Mutating a minibinder against a Saccharopolyspora DUF3558 protein

The target is a DUF3558 domain-containing protein from Saccharopolyspora.

Target sequence: MIKRLLISAVACTALAGCSAVEQVVPAPPSSEPSTSEETAETSTTPSITREVPPEQRRKLGTLSAADLCGLLRPDEIAKLAFDVEPGKPREVGVEPQVRGCAFDSRTGGRQVLIGAQAPGFADLGTDEIELGPVRGTKVLRTSDCTVYAPVTEATLQVSVISGETDSDLCRTASDVTQYLLPGVF

Starting binder: MIKEKMIKTNEEAKELFKKNPKKASKSKSYRKFQSFQFKQEAILDSEGILSDEYLKEFYKELKKVFKKLK

The two are predicted to dock like this:
């Protein structure tokens, strides 16, 4: 009765809170093809949440820069932010070195940066935010927004940088962070 | 031009941190600069060209953060 079926001819009082049934569809079992396409794969890609089996989660502090580039595919970033080139691993040379991945926009002069920082970087944020499994912080600056998510013995840094005015920098950074967190600790 | 100034600031920072590694590893100012330096290196290596106005604004903020290290 809920969404799978749009019932209309049933004369009974639909006290059924209206969710499923209403066999709303004449072919009730609902032609599997049209409903199954759901969701399985596409839903995990376009949404800011995803499920990652616990045994597939990676400890952020042990990942290399190349590993960080593998945490997101360009097509996933395109759904969360904007079209990007393949990620470029980076190791920034101050002690300790930061390992990260840079995803450059195809056009428009924008970037998504993912970094594995030492513990304690969440203190750099000016506002707290909920990131699903953790509470992190964010800071909006003139040309970027950075989200810091504390994890086990590390901090996930996600920065979204724009060469043009973009009021969604922090939302984009939060979305990317929330998408990443199920896969790391 | 602005990118050249940013590169020079990175080199100065590297020398500074070599001289004071312990202080840097525990300082909030160091973590703040390191977060900026991470962004800066990605910006410098980017093929997605950022506008001169953006680069000037980023560099101005970077210099402020860098001054607090000295």

Structures and binding changes alike come from a model's prediction of each variant's interface, not from measurement.

1. The binder gets I43D+E57D. I43, on helix 3, grazes target Q111 and I161, and E57, on helix 4, grazes target T142. The variant scores far below the starting design, which remains the incumbent. D43 holds no steady contact, D57 only brushes target R141, and binder E61 loses its salt bridge to that arginine. A carboxylate near the target's nonpolar I161 may be costly to strip of water.

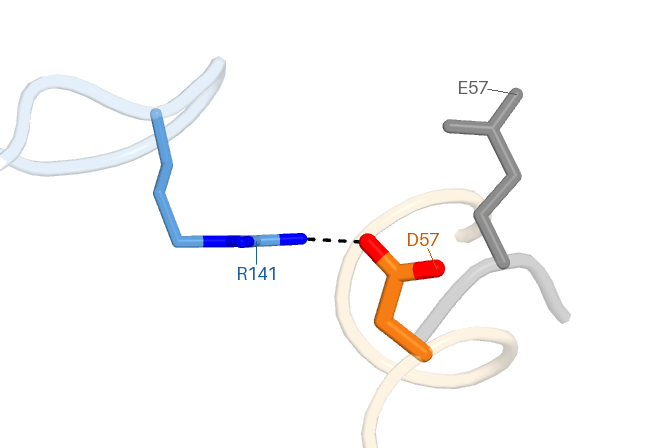
E57D near target R141, with the old binder laid onto the new pose, the old side chain gray, the new one orange and the target blue. Here and below, any dashes link polar atoms that lie close in one sampled model; the text goes by what most predictions agree on, which may be fewer bonds.

2. In K3R+K39I, K3 has no steady target contact, while K39, on helix 3, lies against target L113, S159 and I161 and pairs with D144. The predicted effect is positive, and both mutations carry forward. I39 keeps the packing without the salt bridge, and binder S46 and I49 engage target Q111. Since R3 stays off the interface, the likelier cause is isoleucine suiting this largely nonpolar strand surface.

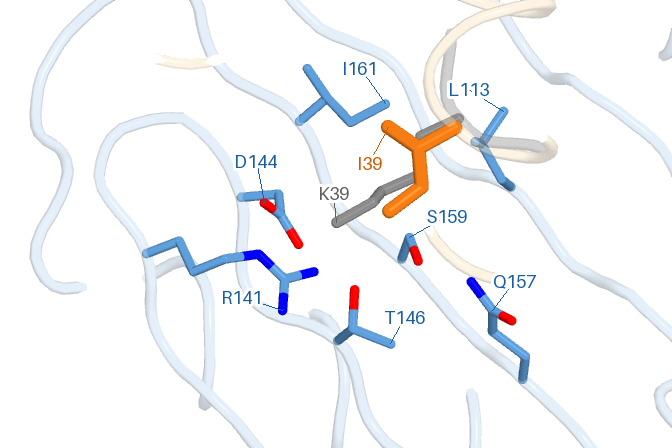
K39I among target L113, D144, S159 and I161.

3. I39H+I43M replaces two isoleucines that share target I161, with I39 also covering L113 and S159. It underperforms the incumbent in silico by a wide margin. H39 hydrogen-bonds to target Q157 and S159 but leaves I161, which M43 still touches. Polar bonds may be a poor trade for aliphatic packing, though methionine could share the blame.

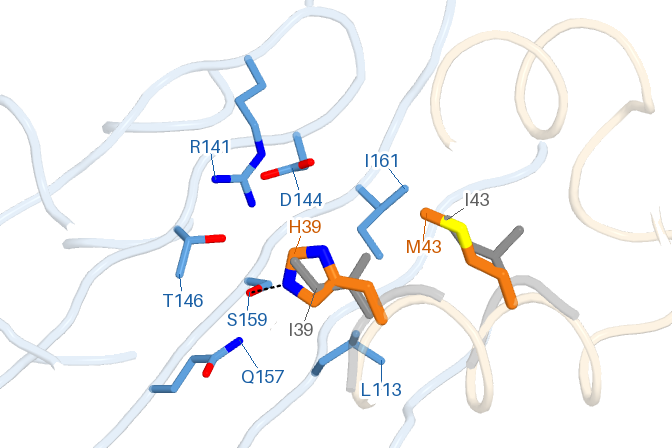
I39H+I43M with target L113, Q157, S159 and I161.

4. F38P+Y54M removes two aromatics. F38 spans target V92, V98, G100 and L113 through G115, while Y54 rests on target loop residues T142, S143, G163 and E164 and hydrogen-bonds to T165. The variant scores about level with the incumbent and is not kept. P38 retains only target V92 and V98, and M54 only G163. New backbone hydrogen bonds from binder Q34 and S35 might compensate, but the contacts do not really explain this tolerance.

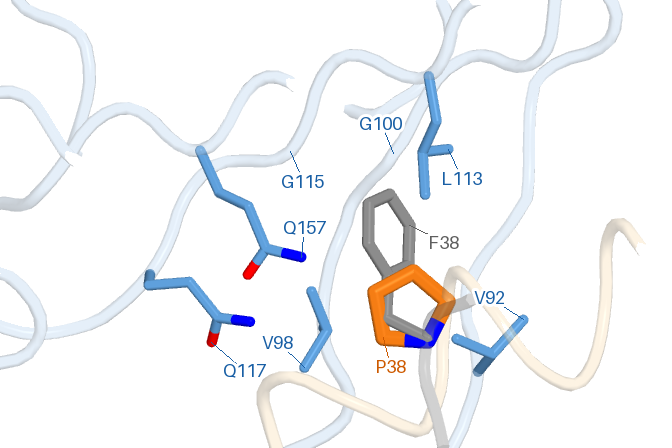
F38P facing target V92, V98, G100 and L113.

5. I39M+E57N changes the isoleucine on target L113, S159 and I161 and the glutamate skimming T142. The predicted effect is roughly neutral, so the incumbent stays. M39 keeps those partners and adds target D144, N57 settles against T142, and binder S46 loses its hydrogen bonds to the target. Methionine, nonpolar and flexible, seems a fair substitute for isoleucine.

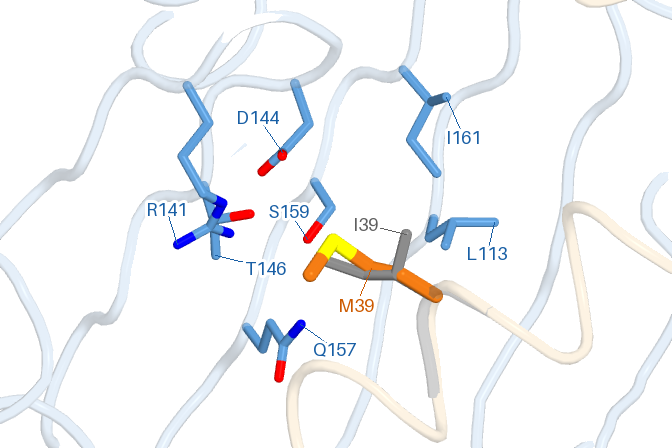
I39M beside target L113, D144, S159 and I161.

6. This round tries R31Q+F38Y. R31 bonds to the target's G120 backbone, lies on F121 and L124 and forms a salt bridge with D123, while F38 covers the strands around target G100. The variant is expected to be a weaker binder than the incumbent. Y38 preserves the packing and adds hydrogen bonds to the target backbone at C101 and I114, but Q31 loses both polar links. Either that loss or burial of the tyrosine hydroxyl could be responsible.

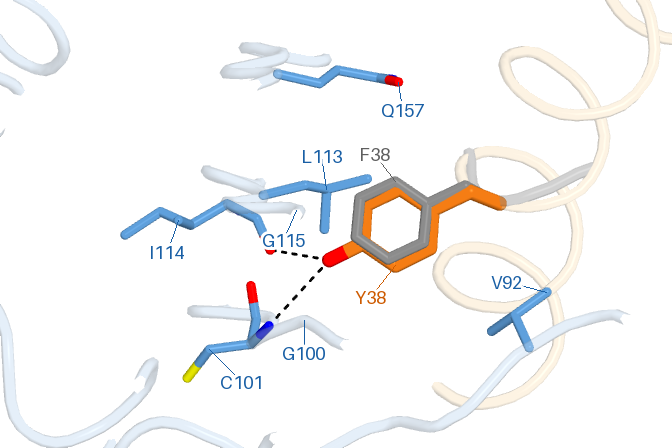
F38Y with target V92, G100, C101 and I114.

7. K23L+I39S alters a lysine with no lasting target contact and the isoleucine over target L113, S159 and I161. It scores below the incumbent. L23 stays out of contact, and S39 scarcely reaches target L113, Q157 and S159. Serine is probably too short and polar to cover the patch.

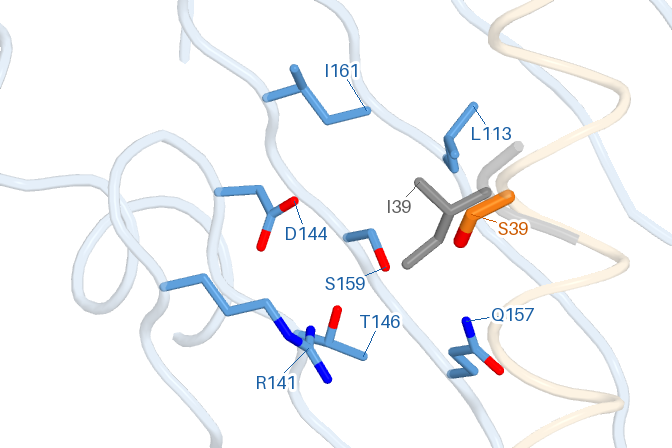
I39S opposite target L113, Q157, S159 and I161.

8. I39W+I49N changes the same isoleucine on target L113, S159 and I161, plus binder loop residue I49, which leans on target G109, R110 and Q111. The predicted effect is strongly negative. W39 adds contacts with target R141 and D144, but N49 makes only glancing ones, and binder S46 loses its bonds to target D104 and Q111. The bulky indole may shift the helix, or the loop may miss its nonpolar side chain.

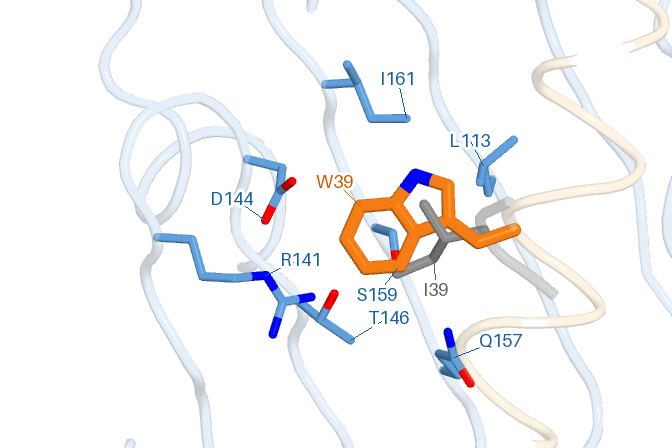
I39W among target L113, R141, D144 and I161.

9. In Q34L+E41N, Q34 bonds to the target's P96 backbone and touches V98 and F121, while E41 rests on target V92. Predicted binding is about unchanged, and the incumbent holds. L34 sits against target P96 and F121, and N41 keeps V92 while hydrogen-bonding to R90. These contacts may offset the lost backbone bond and binder F17's departure from target V94.

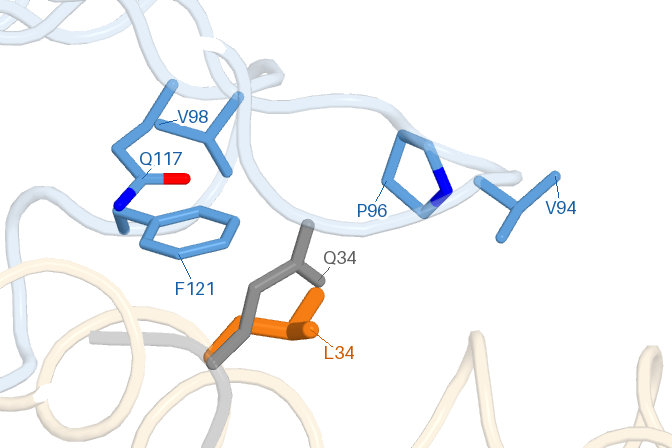
Q34L near target P96, V98 and F121.

10. I43L+I49V swaps the isoleucines that meet target I161 and the G109 to Q111 stretch, respectively. The pair performs on a par with the incumbent in silico and is not adopted. L43 only skims target Q111 and I161, V49 touches R110, and binder G48 gains a backbone-to-backbone bond with target G109. That bond may balance the lighter packing.

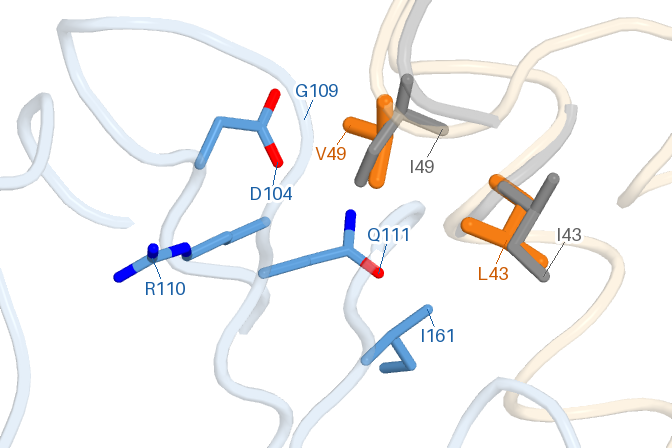
I43L+I49V with target G109, R110, Q111 and I161.

11. A13I+I49F enlarges A13, which has no steady target partner, and I49, which lies along target G109 to Q111. Expected binding is similar, leaving the incumbent in place. I13 remains out of contact, and F49 reaches target G109 and G163. Binder Y30 and F33 pick up target V94 while binder I39 loses target L113, suggesting that contact is merely redistributed.

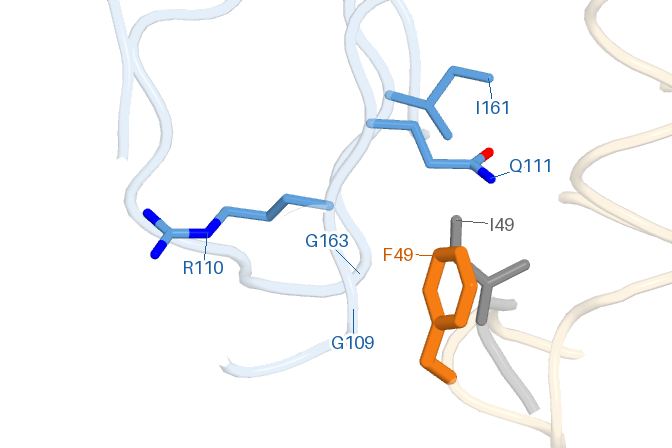
I49F near target G109, Q111 and G163, with the old binder laid onto the new pose.

12. R31E+A42Y reverses the charge paired with target D123 and enlarges an alanine that touches target L113 and bonds through its backbone to Q111. The variant scores far below the incumbent. E31 keeps only target F121, while Y42 contacts R90, C101, A102 and L113 but loses the Q111 bond. Repulsion from D123 and a ring propping the helix off the strands are both plausible causes.

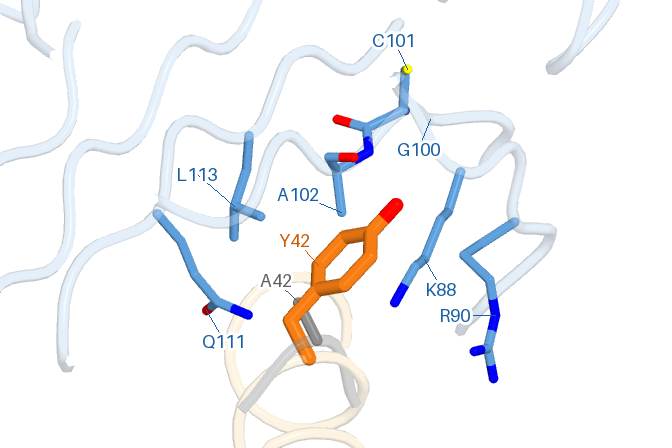
A42Y among target R90, C101, A102, Q111 and L113.

13. S35D+A42L replaces a serine that touches target F121 and hydrogen-bonds to Y148 and Q157, along with the alanine at target Q111 and L113. It underperforms the incumbent in silico. D35 keeps both hydrogen bonds and adds a salt bridge to target R141, while L42 meets R90, A102 and L113. Like tyrosine, leucine forfeits the backbone bond to Q111, hinting that bulk is unwelcome, though burying aspartate could also hurt.

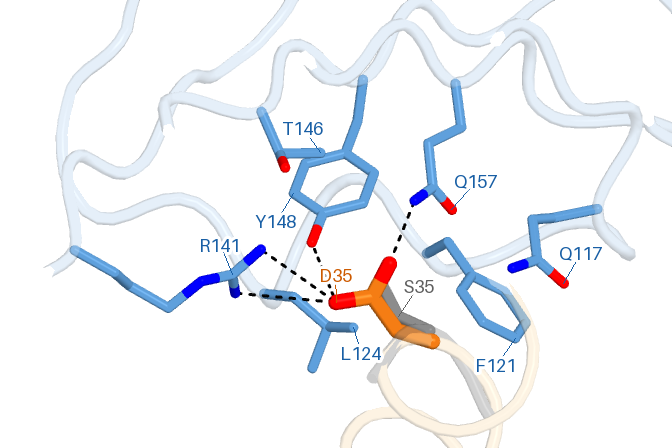
S35D beside target F121, R141, Y148 and Q157.

14. I43D+I49K puts charges where isoleucines contact target I161 and G109 to Q111. The predicted effect is negative. D43 just brushes target Q111, and K49 retains only G109. Both variants carrying D43 fall behind, which fits a preference for a nonpolar residue there, although neither isolates it.

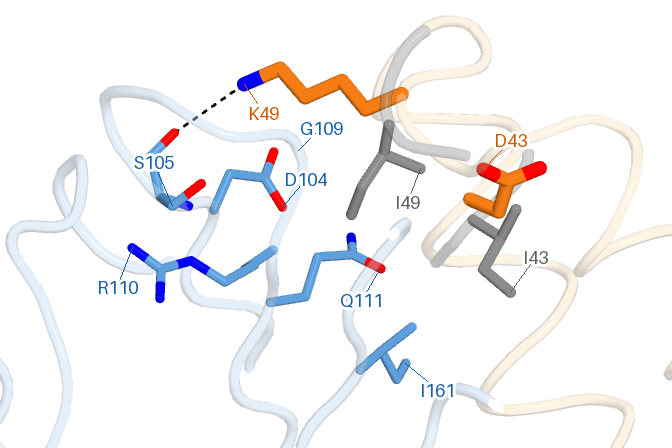
I43D+I49K with target G109, R110, Q111 and I161.

15. Q37N+I49V shortens Q37, which grazes target V92 and G93, and I49, on target G109 to Q111. This variant is expected to be a stronger binder and becomes the incumbent. N37 still skims target V92, and V49 sits on G109 and Q111. Binder S35 gains a backbone bond to target Q157, while binder R31 loses its salt bridge to target D123. I49V gives no gain alongside I43L in round 10, so the accompanying mutation seems to matter, but the contacts leave the reason unclear.

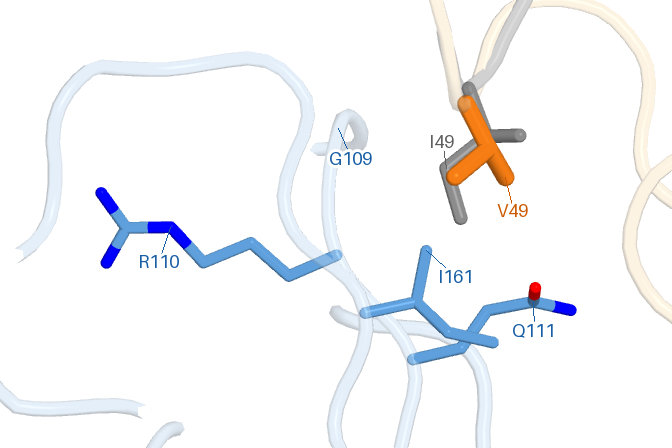
I49V against target G109, R110, Q111 and I161.

The best design overall carries K3R+Q37N+K39I+I49V: MIREKMIKTNEEAKELFKKNPKKASKSKSYRKFQSFNFIQEAILDSEGVLSDEYLKEFYKELKKVFKKLK

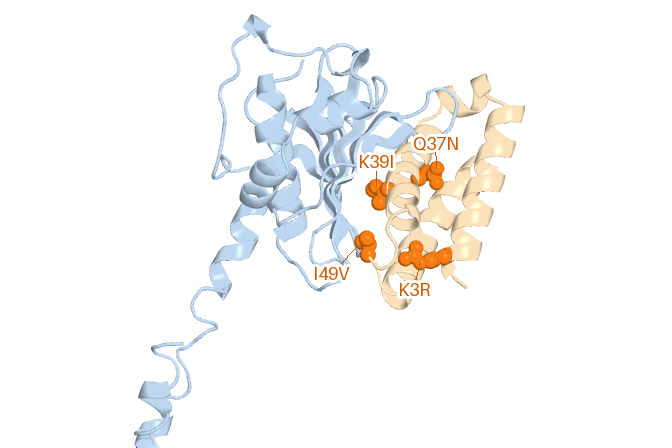
The whole final complex, with the target pale blue, the binder pale orange and side chains that differ from the start as orange spheres.

The predictions favor a binder that lays helix 3 across the target's strands, with a medium-sized nonpolar residue at position 39 over target L113 and I161. Isoleucine and methionine both appear suitable, whereas variants with lysine, serine, histidine or tryptophan fare less well. They also favor a small residue at binder position 42, an aliphatic one at 43 and a nonpolar one, such as valine, at 49.

Around this core, binder R31 engages target G120, F121 and L124, binder S35 hydrogen-bonds to target Y148 and Q157, and binder E41 and D45 pair with target R90. Binder F38 covers a broad surface, yet its replacement together with Y54 is tolerated, so extensive contact need not make a residue essential. In the binder, the predictions argue against losing R31, adding bulk at 42, or placing aspartate at 35 or 43, even where new contacts appear. Because every round pairs two mutations, each of these preferences remains an inference.